One glutamate stands out on this target: it carries its charge on a helix right beside a patch of leucines, a methionine and a phenylalanine. The target is an Hpt domain protein from Oleidesulfovibrio, and our binder is a nanobody of 112 residues.

The target sequence: MATRPMELPVFAPDEAAQHLGLRREDVLYLAGMFLQDVKAWRETLETVAVQPDLLRAAAHRLKGEAANLGAQALRAAAFALESAILSGSCRVQTEELRLALLAELEAFAQEMHDGWQGKEAGVSKVTD

The starting nanobody: EVQLVESGGGLVQAGGSLRLSCVASGIPLELYFMAWYRQPPGNERDWVATIKGDKTAYADSVKGRFTVSRDNAKNTLYLQMNSLEPEDTATYYCWDLNDNIWGQGTLVTVSS

The two are predicted to dock like this:
């Protein structure tokens, strides 16, 4: 796994709900829908890896989704990648940040599966 | 820069149908996490439907009656509402989750 940038929460649904003016269960439900997109995001970030304009645009969209869903670590990684591309950072640094973003995407997916598992009517912890 | 403009609301009798539109500018809707919410009079906003790419999801209260869709050429999101009931009376909002931007809303009134 790529390194994690900081000790930010992987998922902070209460803060997100407060910022959005929505119920906590709405945020959990929307985060569960985002979880269904993780494979597509992984594929996008691989496909555009060497195309700076497209990679920046993807990071920007992911940053917005992550920010509003309370995926704070994921948002921070997307922001770092977007910022690095905008400031003309070298290919090595950009690739490191892209891998870090992928790692945070996987961390979010694992967190949701381990403790928050999304469902259509609401999100609750899954018991075996 | 991002604008969402809803239209198509109005007064309709129970059992009737309406189609709401949300015209977007400043974003390519196909790539964005979009939703319909509604706010009944005197109540909080309730989730109605979500669309991202080819995936859709619906609140239980509207499943089978409402359909969300998107026309990429017109950059327009639609909500087809069939078999309307008085409890569907609300202001309906289009929401861009990525930017956290809401439209101004369009009022739907369903009379019994």
């Amino acid at each position: 796994m790529a390194t994690r940038p900081m000790e930010l929460p992987v998922f902070a649904p209460d803060e997100a709900a407060q910022h959005l003016g929505l119920r906590r269960e709405d945020v959990l439900y929307l985060a569960g829908m985002f979880l269904q997109d993780v494979k597509a995001w992984r594929e996008t970030l691989e496909t555009v890896a060497v195309q700076p304009d497209l990679l920046r645009a993807a990071a920007h969209r992911l940053k917005g989704e992550a920010a509003n869903l309370g995926a704070q670590a994921l948002r921070a990684a997307a922001f770092a990648l977007e910022s690095a591309i905008l400031s003309g950072s070298c290919r090595v640094q950009t690739e490191e940040l892209r891998l870090a973003l992928l790692a945070e995407l996987e961390a979010f997916a694992q967190e949701m599966h381990d403790g928050w598992q999304g469902k259509e009517a609401g999100v609750s912890k899954v018991t075996d | 820069e991002v604008q969402l403009v809803e239209s198509g609301g109005g007064l309709v009798q129970a059992g009737g149908s309406l189609r709401l539109s949300c015209v977007a500018s400043g974003i390519p809707l196909e790539l964005y996490f979009m939703a319909w919410y509604r706010q009944p009079p005197g109540n909080e906003r309730d989730w109605v439907a979500t669309i991202k790419g080819d995936k859709t999801a619906y609140a239980d209260s509207v499943k089978g009656r409402f359909t969300v869709s998107r026309d990429n050429a017109k950059n327009t999101l639609y909500l087809q509402m069939n078999s309307l009931e008085p409890e569907d009376t609300a202001t309906y909002y289009c929401w861009d989750l990525n930017d956290n931007i809401w439209g101004q809303g369009t009022l739907v009134t369903v009379s019994s």

Every binding verdict here is computed from the interface of a predicted structure, and nothing is measured. Numbering runs sequentially along each chain, without an antibody scheme.

That glutamate is the target's Glu65, and the binder approaches it with all three CDR loops, while framework residues reach the target's loop at Leu22 and Arg23. Each variant is built on the working design, the best so far, and compared with it.

## Lysine at 97

Predicted binding with lysine in place of the binder's Leu97 is far weaker. This CDR3 leucine nestles against the target's Leu30, Glu65, Asn68 and Leu69. With lysine, no reliable bound arrangement emerges. Even with a glutamate nearby, burying a charge among leucines is probably costly.

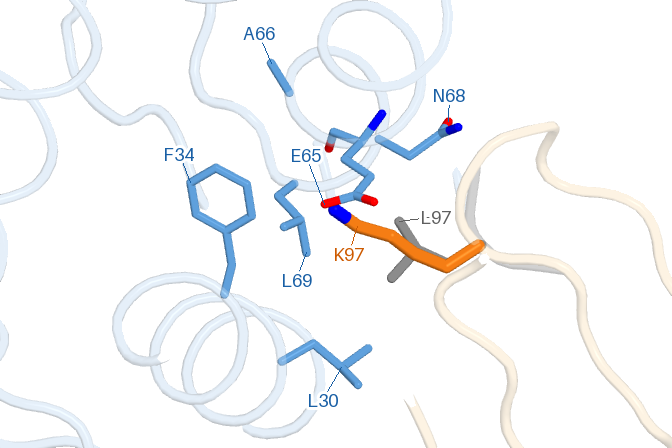
Lysine in place of Leu97, laid onto the earlier pose near Leu30, Glu65 and Leu69, with the old side chain gray, the new one orange and the target's residues blue. In every panel, a dashed line is a polar contact in that particular model; the text goes by what most predictions agree on, which may be fewer bonds.

## Leucine at 33

Leucine in place of Phe33, in CDR1, makes the binder bind far worse in the prediction. The ring spans the target's Leu30, Met33, Phe34 and Glu65, whereas leucine reaches only Glu65. New contacts form elsewhere, but the binder's Trp95 and Leu97 both lose the target's Leu30, suggesting that the ring also supports its neighbours' packing.

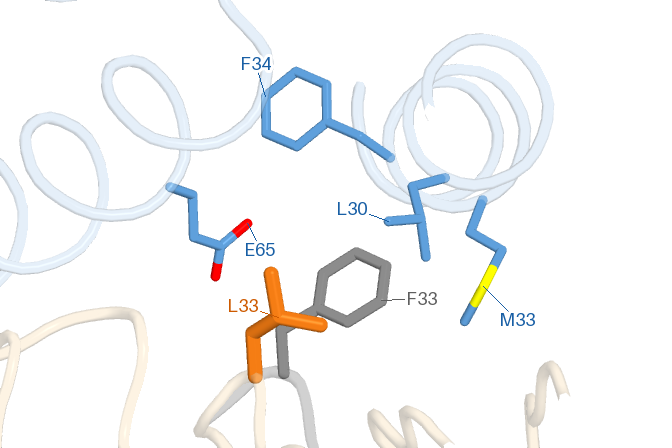
Leucine in place of Phe33, with the target's Leu30, Met33, Phe34 and Glu65.

## Isoleucine at 100

Isoleucine in place of the binder's Asn100 appears highly detrimental to predicted binding. This CDR3 position keeps its contact with the target's Leu20 and even adds Asn68. However, the binder's Phe33 and Trp95 lose the target's Leu30, and Leu97 loses Glu65. The branched side chain may gain its contact by nudging the centre of the interface.

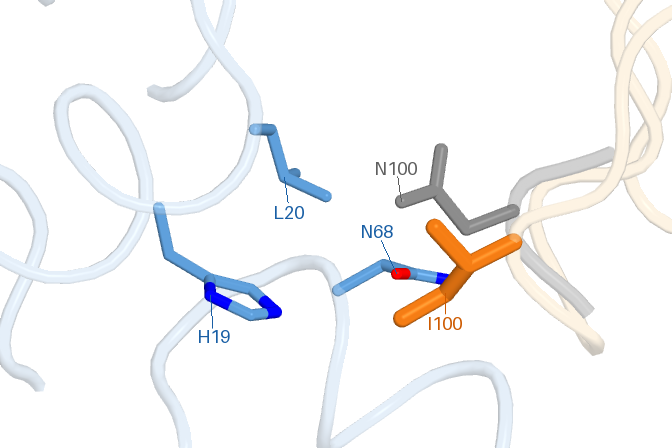
Isoleucine in place of Asn100, with the target's His19, Leu20 and Asn68.

## Glutamate at 52, histidine at 100

With glutamate in place of the binder's Lys52 and histidine in place of Asn100, predicted affinity is severely compromised. Lys52, in CDR2, forms salt bridges with the target's Asp37 and Glu65, and Asn100 rests on Leu20. The variant has no dependable pose. Repulsion between acids is plausible, but we cannot separate the two swaps.

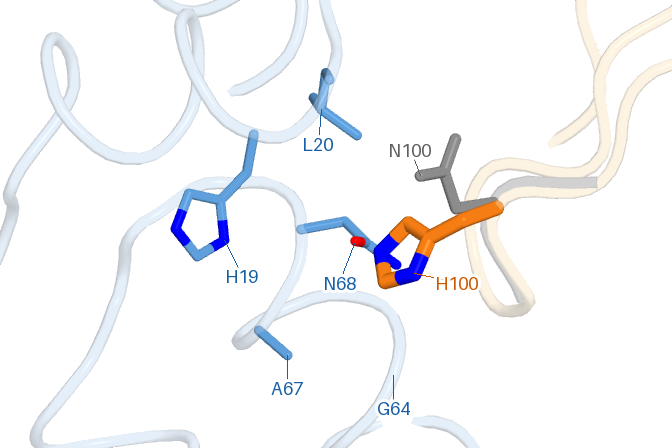
Histidine in place of Asn100, laid onto the earlier pose near the target's His19, Leu20 and Asn68.

## Serine at 55

Computed binding with serine in place of the binder's Lys55 is weaker. This CDR2 lysine makes a salt bridge with the target's Asp37 and a hydrogen bond to the backbone of Gln36. Serine, probably too short to reach, holds no lasting contact.

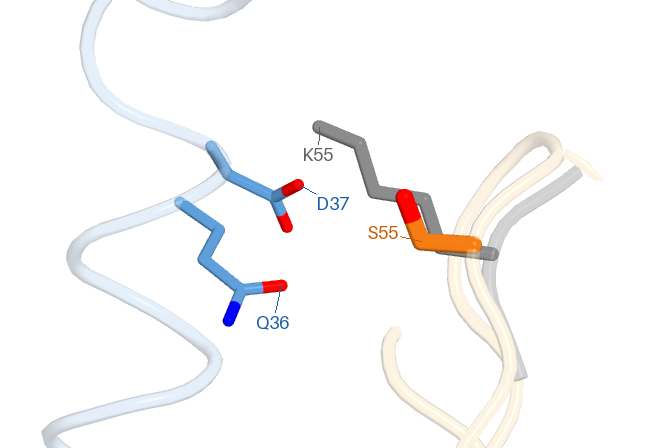
Serine in place of Lys55, with the target's Gln36 and Asp37.

## Methionine at 31

Methionine in place of Leu31, in CDR1, is expected to make the binder bind worse. Both side chains lie against the target's Arg61, so the contacts leave the difference unexplained.

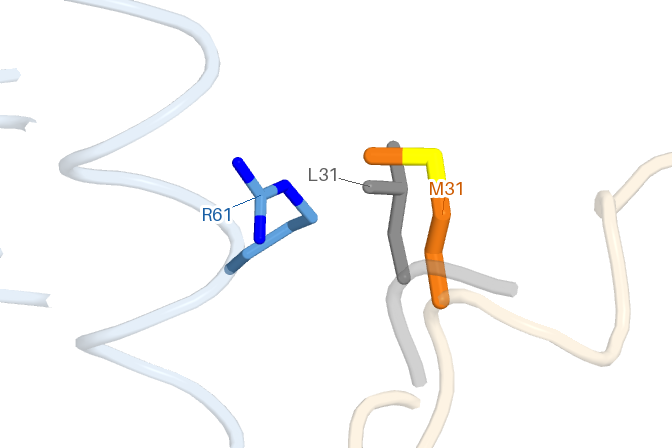
Methionine in place of Leu31, with the target's Arg61.

## Tyrosine at 97, leucine at 98

Tyrosine in place of the binder's Leu97, together with leucine in place of Asn98, appears very damaging to modelled binding. Asn98 hydrogen-bonds to the target's Glu65 and to the backbone of Arg61, which a leucine side chain cannot do. Tyrosine may also crowd the space between the target's Leu30 and Leu69. No trustworthy pose results, and either swap could be responsible.

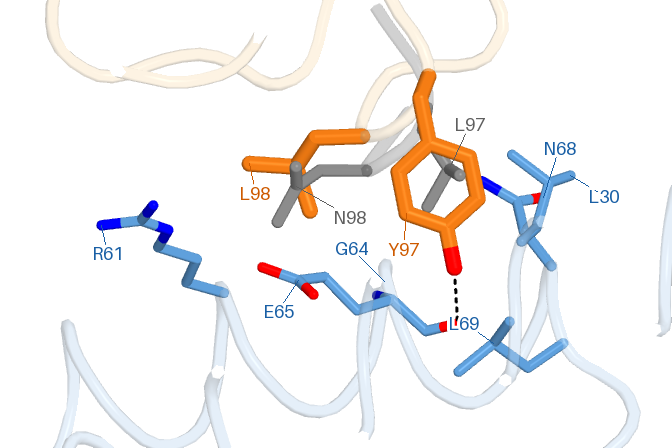
Tyrosine in place of Leu97 and leucine in place of Asn98, with the target's Leu30, Arg61, Glu65 and Asn68.

## Isoleucine at 50

Predicted affinity with isoleucine in place of the binder's Thr50 is compromised. In CDR2, threonine sits against the target's Met33. Isoleucine reaches Leu30 as well, but the binder's Leu97 loses Glu65. Perhaps there is too little room for the extra bulk.

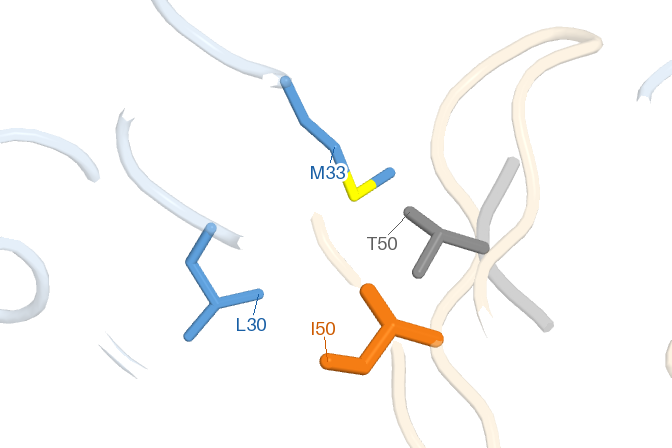
Isoleucine in place of Thr50, with the target's Leu30 and Met33.

## Serine at 50, leucine at 56

Modelled binding with serine in place of the binder's Thr50 and leucine in place of Thr56 is stronger. Serine keeps the contact with the target's Met33 using less bulk. Position 56, which had no stable contact, now grazes the target's Met33, Thr127 and Asp128. This variant alone cannot tell us which swap matters. Both go into the working design.

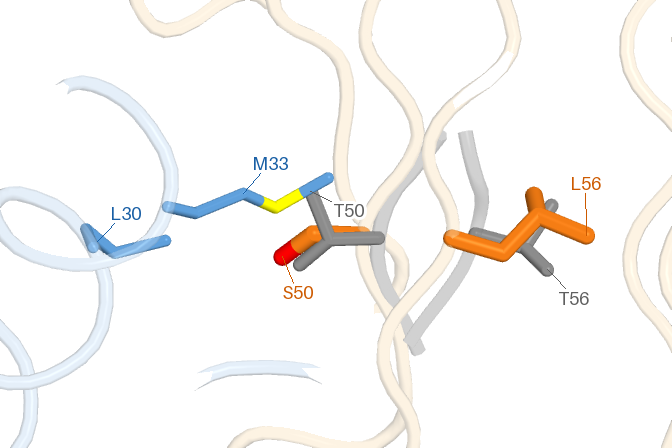
Serine in place of Thr50 and leucine in place of Thr56, with the target's Leu30 and Met33.

## Valine at 33

Valine in place of Phe33 makes the binder bind far worse, by prediction. Like leucine before it, valine keeps only the target's Glu65, giving up Leu30, Met33 and Phe34. The binder's Leu97 also loses packing. Hydrophobicity alone seems insufficient without the ring's breadth.

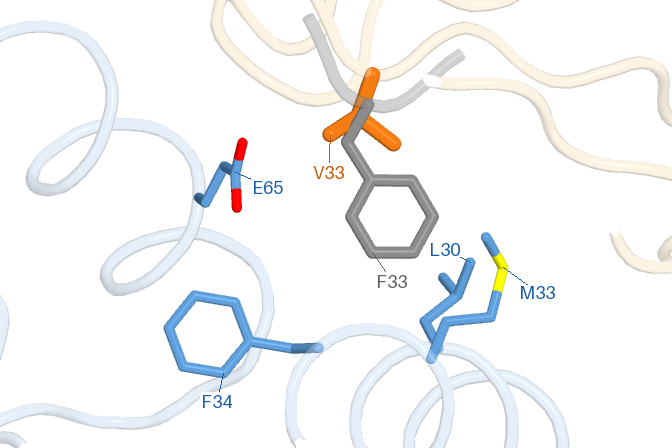
Valine in place of Phe33, with the target's Leu30, Met33, Phe34 and Glu65.

## Glycine at 57

Glycine in place of the binder's Ala57 appears beneficial to predicted binding. In the working design, this CDR2 alanine only brushes the target's Met33, and glycine brushes both Tyr29 and Met33. Losing a methyl group may let the backbone settle closer, though such light contacts are thin evidence. We carry the glycine forward.

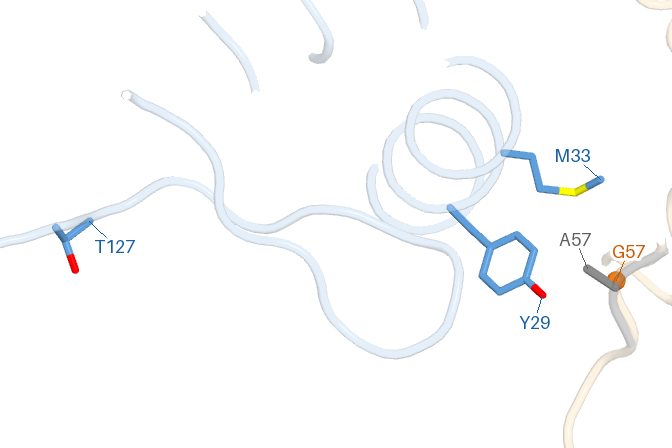
Glycine in place of Ala57, with the target's Tyr29, Met33 and Thr127.

## Isoleucine at 29

Expected affinity with isoleucine in place of the binder's Leu29 is essentially unaltered. Neither side chain at this CDR1 position engages the target consistently. A backbone hydrogen bond appears between the binder's Tyr58 and the target's Tyr29, without evident benefit, and leucine stays.

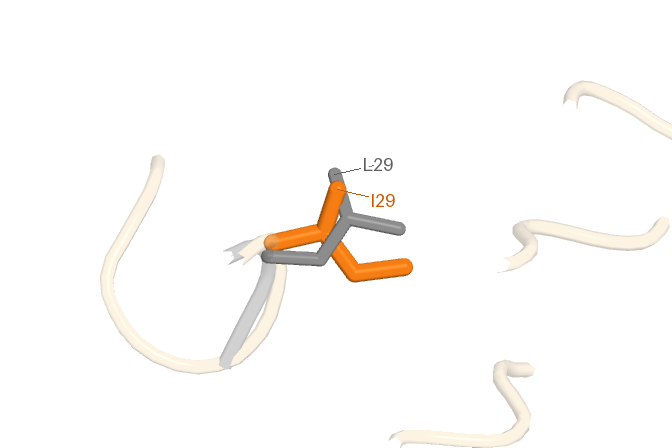
Isoleucine in place of Leu29, with no target residue near enough to draw.

## Leucine at 55

Predicted binding with leucine in place of the binder's Lys55 is stronger. By now the lysine has lost its original salt bridge and merely leans on the target's Gln36. Leucine packs against both Gln36 and Asp37. Taken with the earlier serine, this suggests that reaching the helix matters more here than carrying a charge, although the backgrounds differ. Leucine joins the working design.

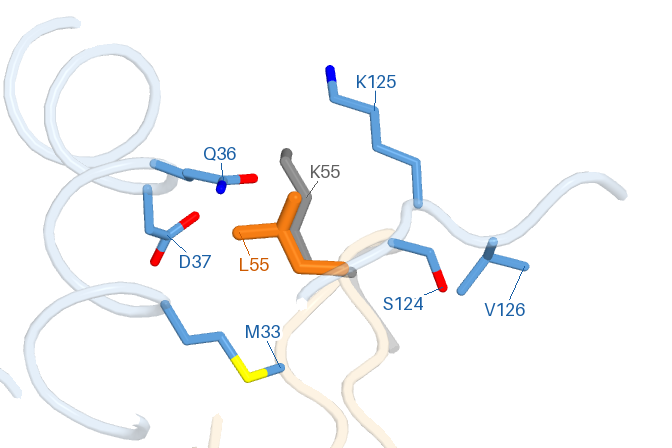
Leucine in place of Lys55, with the target's Met33, Gln36 and Asp37.

## Lysine at 98

Lysine in place of Asn98 is predicted to make the binder bind far worse. We might expect it to pair with the target's Glu65, but it lies against Arg61 and Gly64 instead. The backbone hydrogen bond to the target's Asn68 survives, while the bonds to Glu65 and Arg61 disappear. The short amide seems to supply a geometry that lysine cannot.

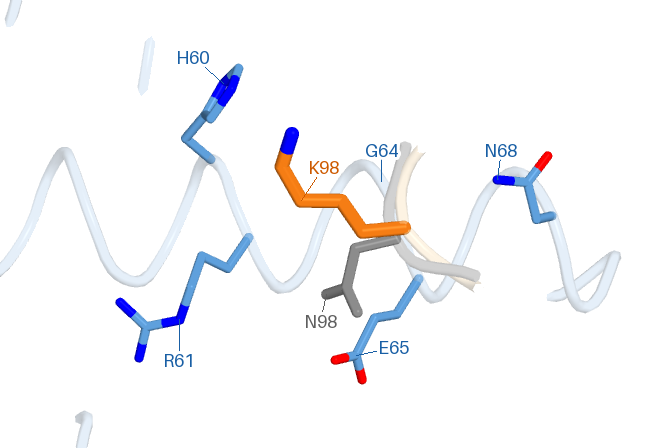
Lysine in place of Asn98, with the target's Arg61, Gly64, Glu65 and Asn68.

## Threonine at 56

Threonine in place of the binder's Leu56 appears inconsequential for computed binding. This restores the starting residue, and either one just skims the target's Met33. That points to Ser50 as the likelier source of the earlier paired gain. The working design keeps leucine.

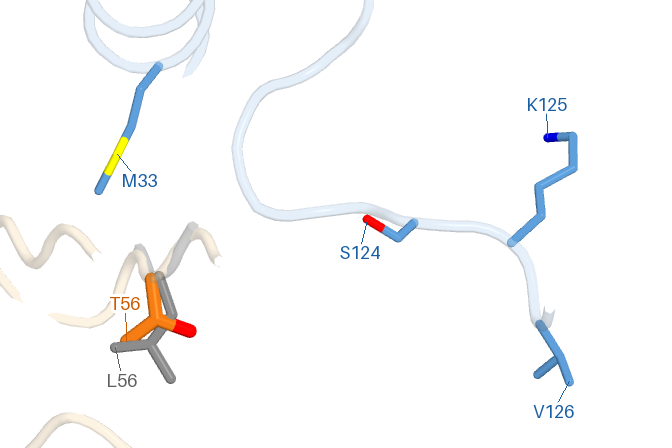
Threonine in place of Leu56, with the target's Met33, Ser124, Lys125 and Val126.

## Serine at 52

Modelled affinity with serine in place of the binder's Lys52 is badly compromised. Salt bridges to the target's Asp37 and Glu65 give way to a hydrogen bond with Asp37 alone. The binder's Leu97 and Asn98 also stop packing on Glu65. Both length and positive charge seem needed between these acids, which fits the earlier glutamate variant too.

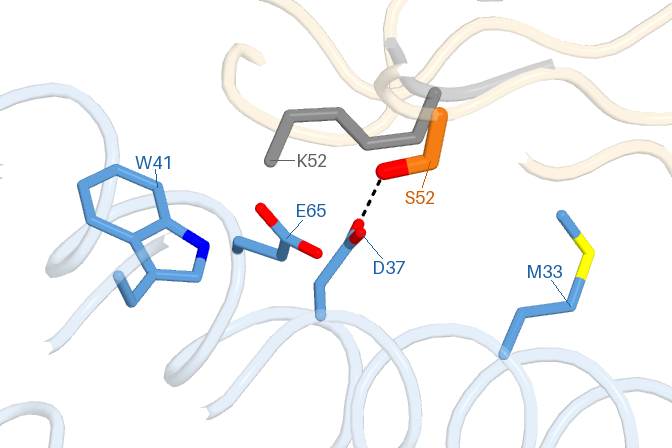
Serine in place of Lys52, with the target's Asp37, Trp41 and Glu65.

## Tryptophan at 97

Predicted binding with tryptophan in place of the binder's Leu97 is far weaker. Tryptophan keeps all of leucine's partners, but the binder's Phe33 loses the target's Leu30, and backbone hydrogen bonds to the target's Arg23 and Asn68 vanish from the binder's Arg45 and Asn98. The large ring probably pushes its surroundings apart. With lysine and tyrosine also in mind, this space seems to suit a compact, nonpolar side chain.

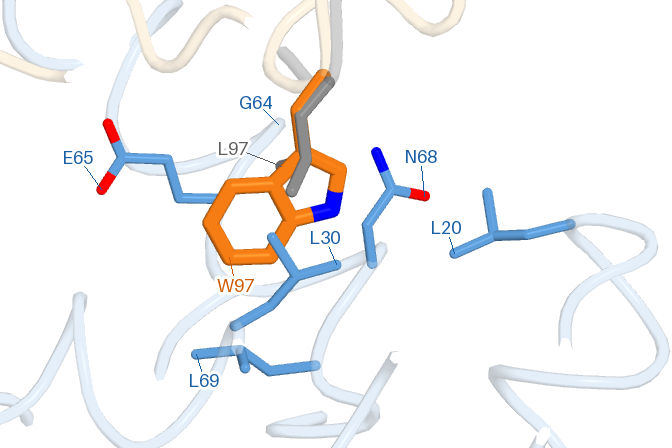
Tryptophan in place of Leu97, with the target's Leu30, Glu65, Asn68 and Leu69.

## What this target wants

The best design overall carries Ser50, Leu55, Leu56 and Gly57, all in CDR2. Its modelled interface is confident, and it is predicted to bind far better than the starting nanobody.

Its sequence: EVQLVESGGGLVQAGGSLRLSCVASGIPLELYFMAWYRQPPGNERDWVASIKGDLLGYADSVKGRFTVSRDNAKNTLYLQMNSLEPEDTATYYCWDLNDNIWGQGTLVTVSS

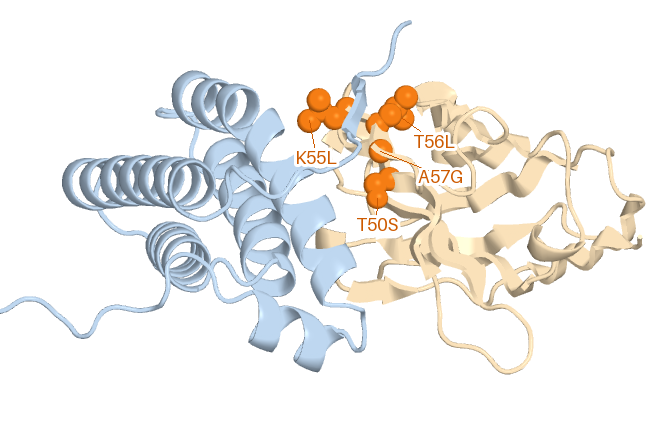
The final complex, with the target pale blue, the binder pale orange and the side chains that differ from the start as orange spheres.

At the centre, the predictions favor the binder's broad Phe33 ring across the target's Leu30, Met33 and Phe34, with Leu97 fitted between the target's Leu30 and Leu69. For the target's Glu65, they favor two polar partners: Lys52, which also bridges to Asp37, and Asn98 with its hydrogen bonds. The binder's Leu31 and Asn100 fare better than the replacements tried.

Around that centre, the binder's Trp95 and Trp102 cover the target's Leu22, while Glu44 and Asp46 pair with the target's Arg23, though no swap tests these. In CDR2, the predictions favor small residues at 50 and 57, facing the target's Met33, and leucine at 55. Binder positions 29 and 56 tolerate the alternatives tried.

The predictions argue against shrinking the binder's residue 33, putting charge or bulk at 97, removing the charge at 52, or giving up the hydrogen bonds at 98. They also warn against larger hydrophobic residues at 50 or 100, where an added contact comes with lost packing at the centre.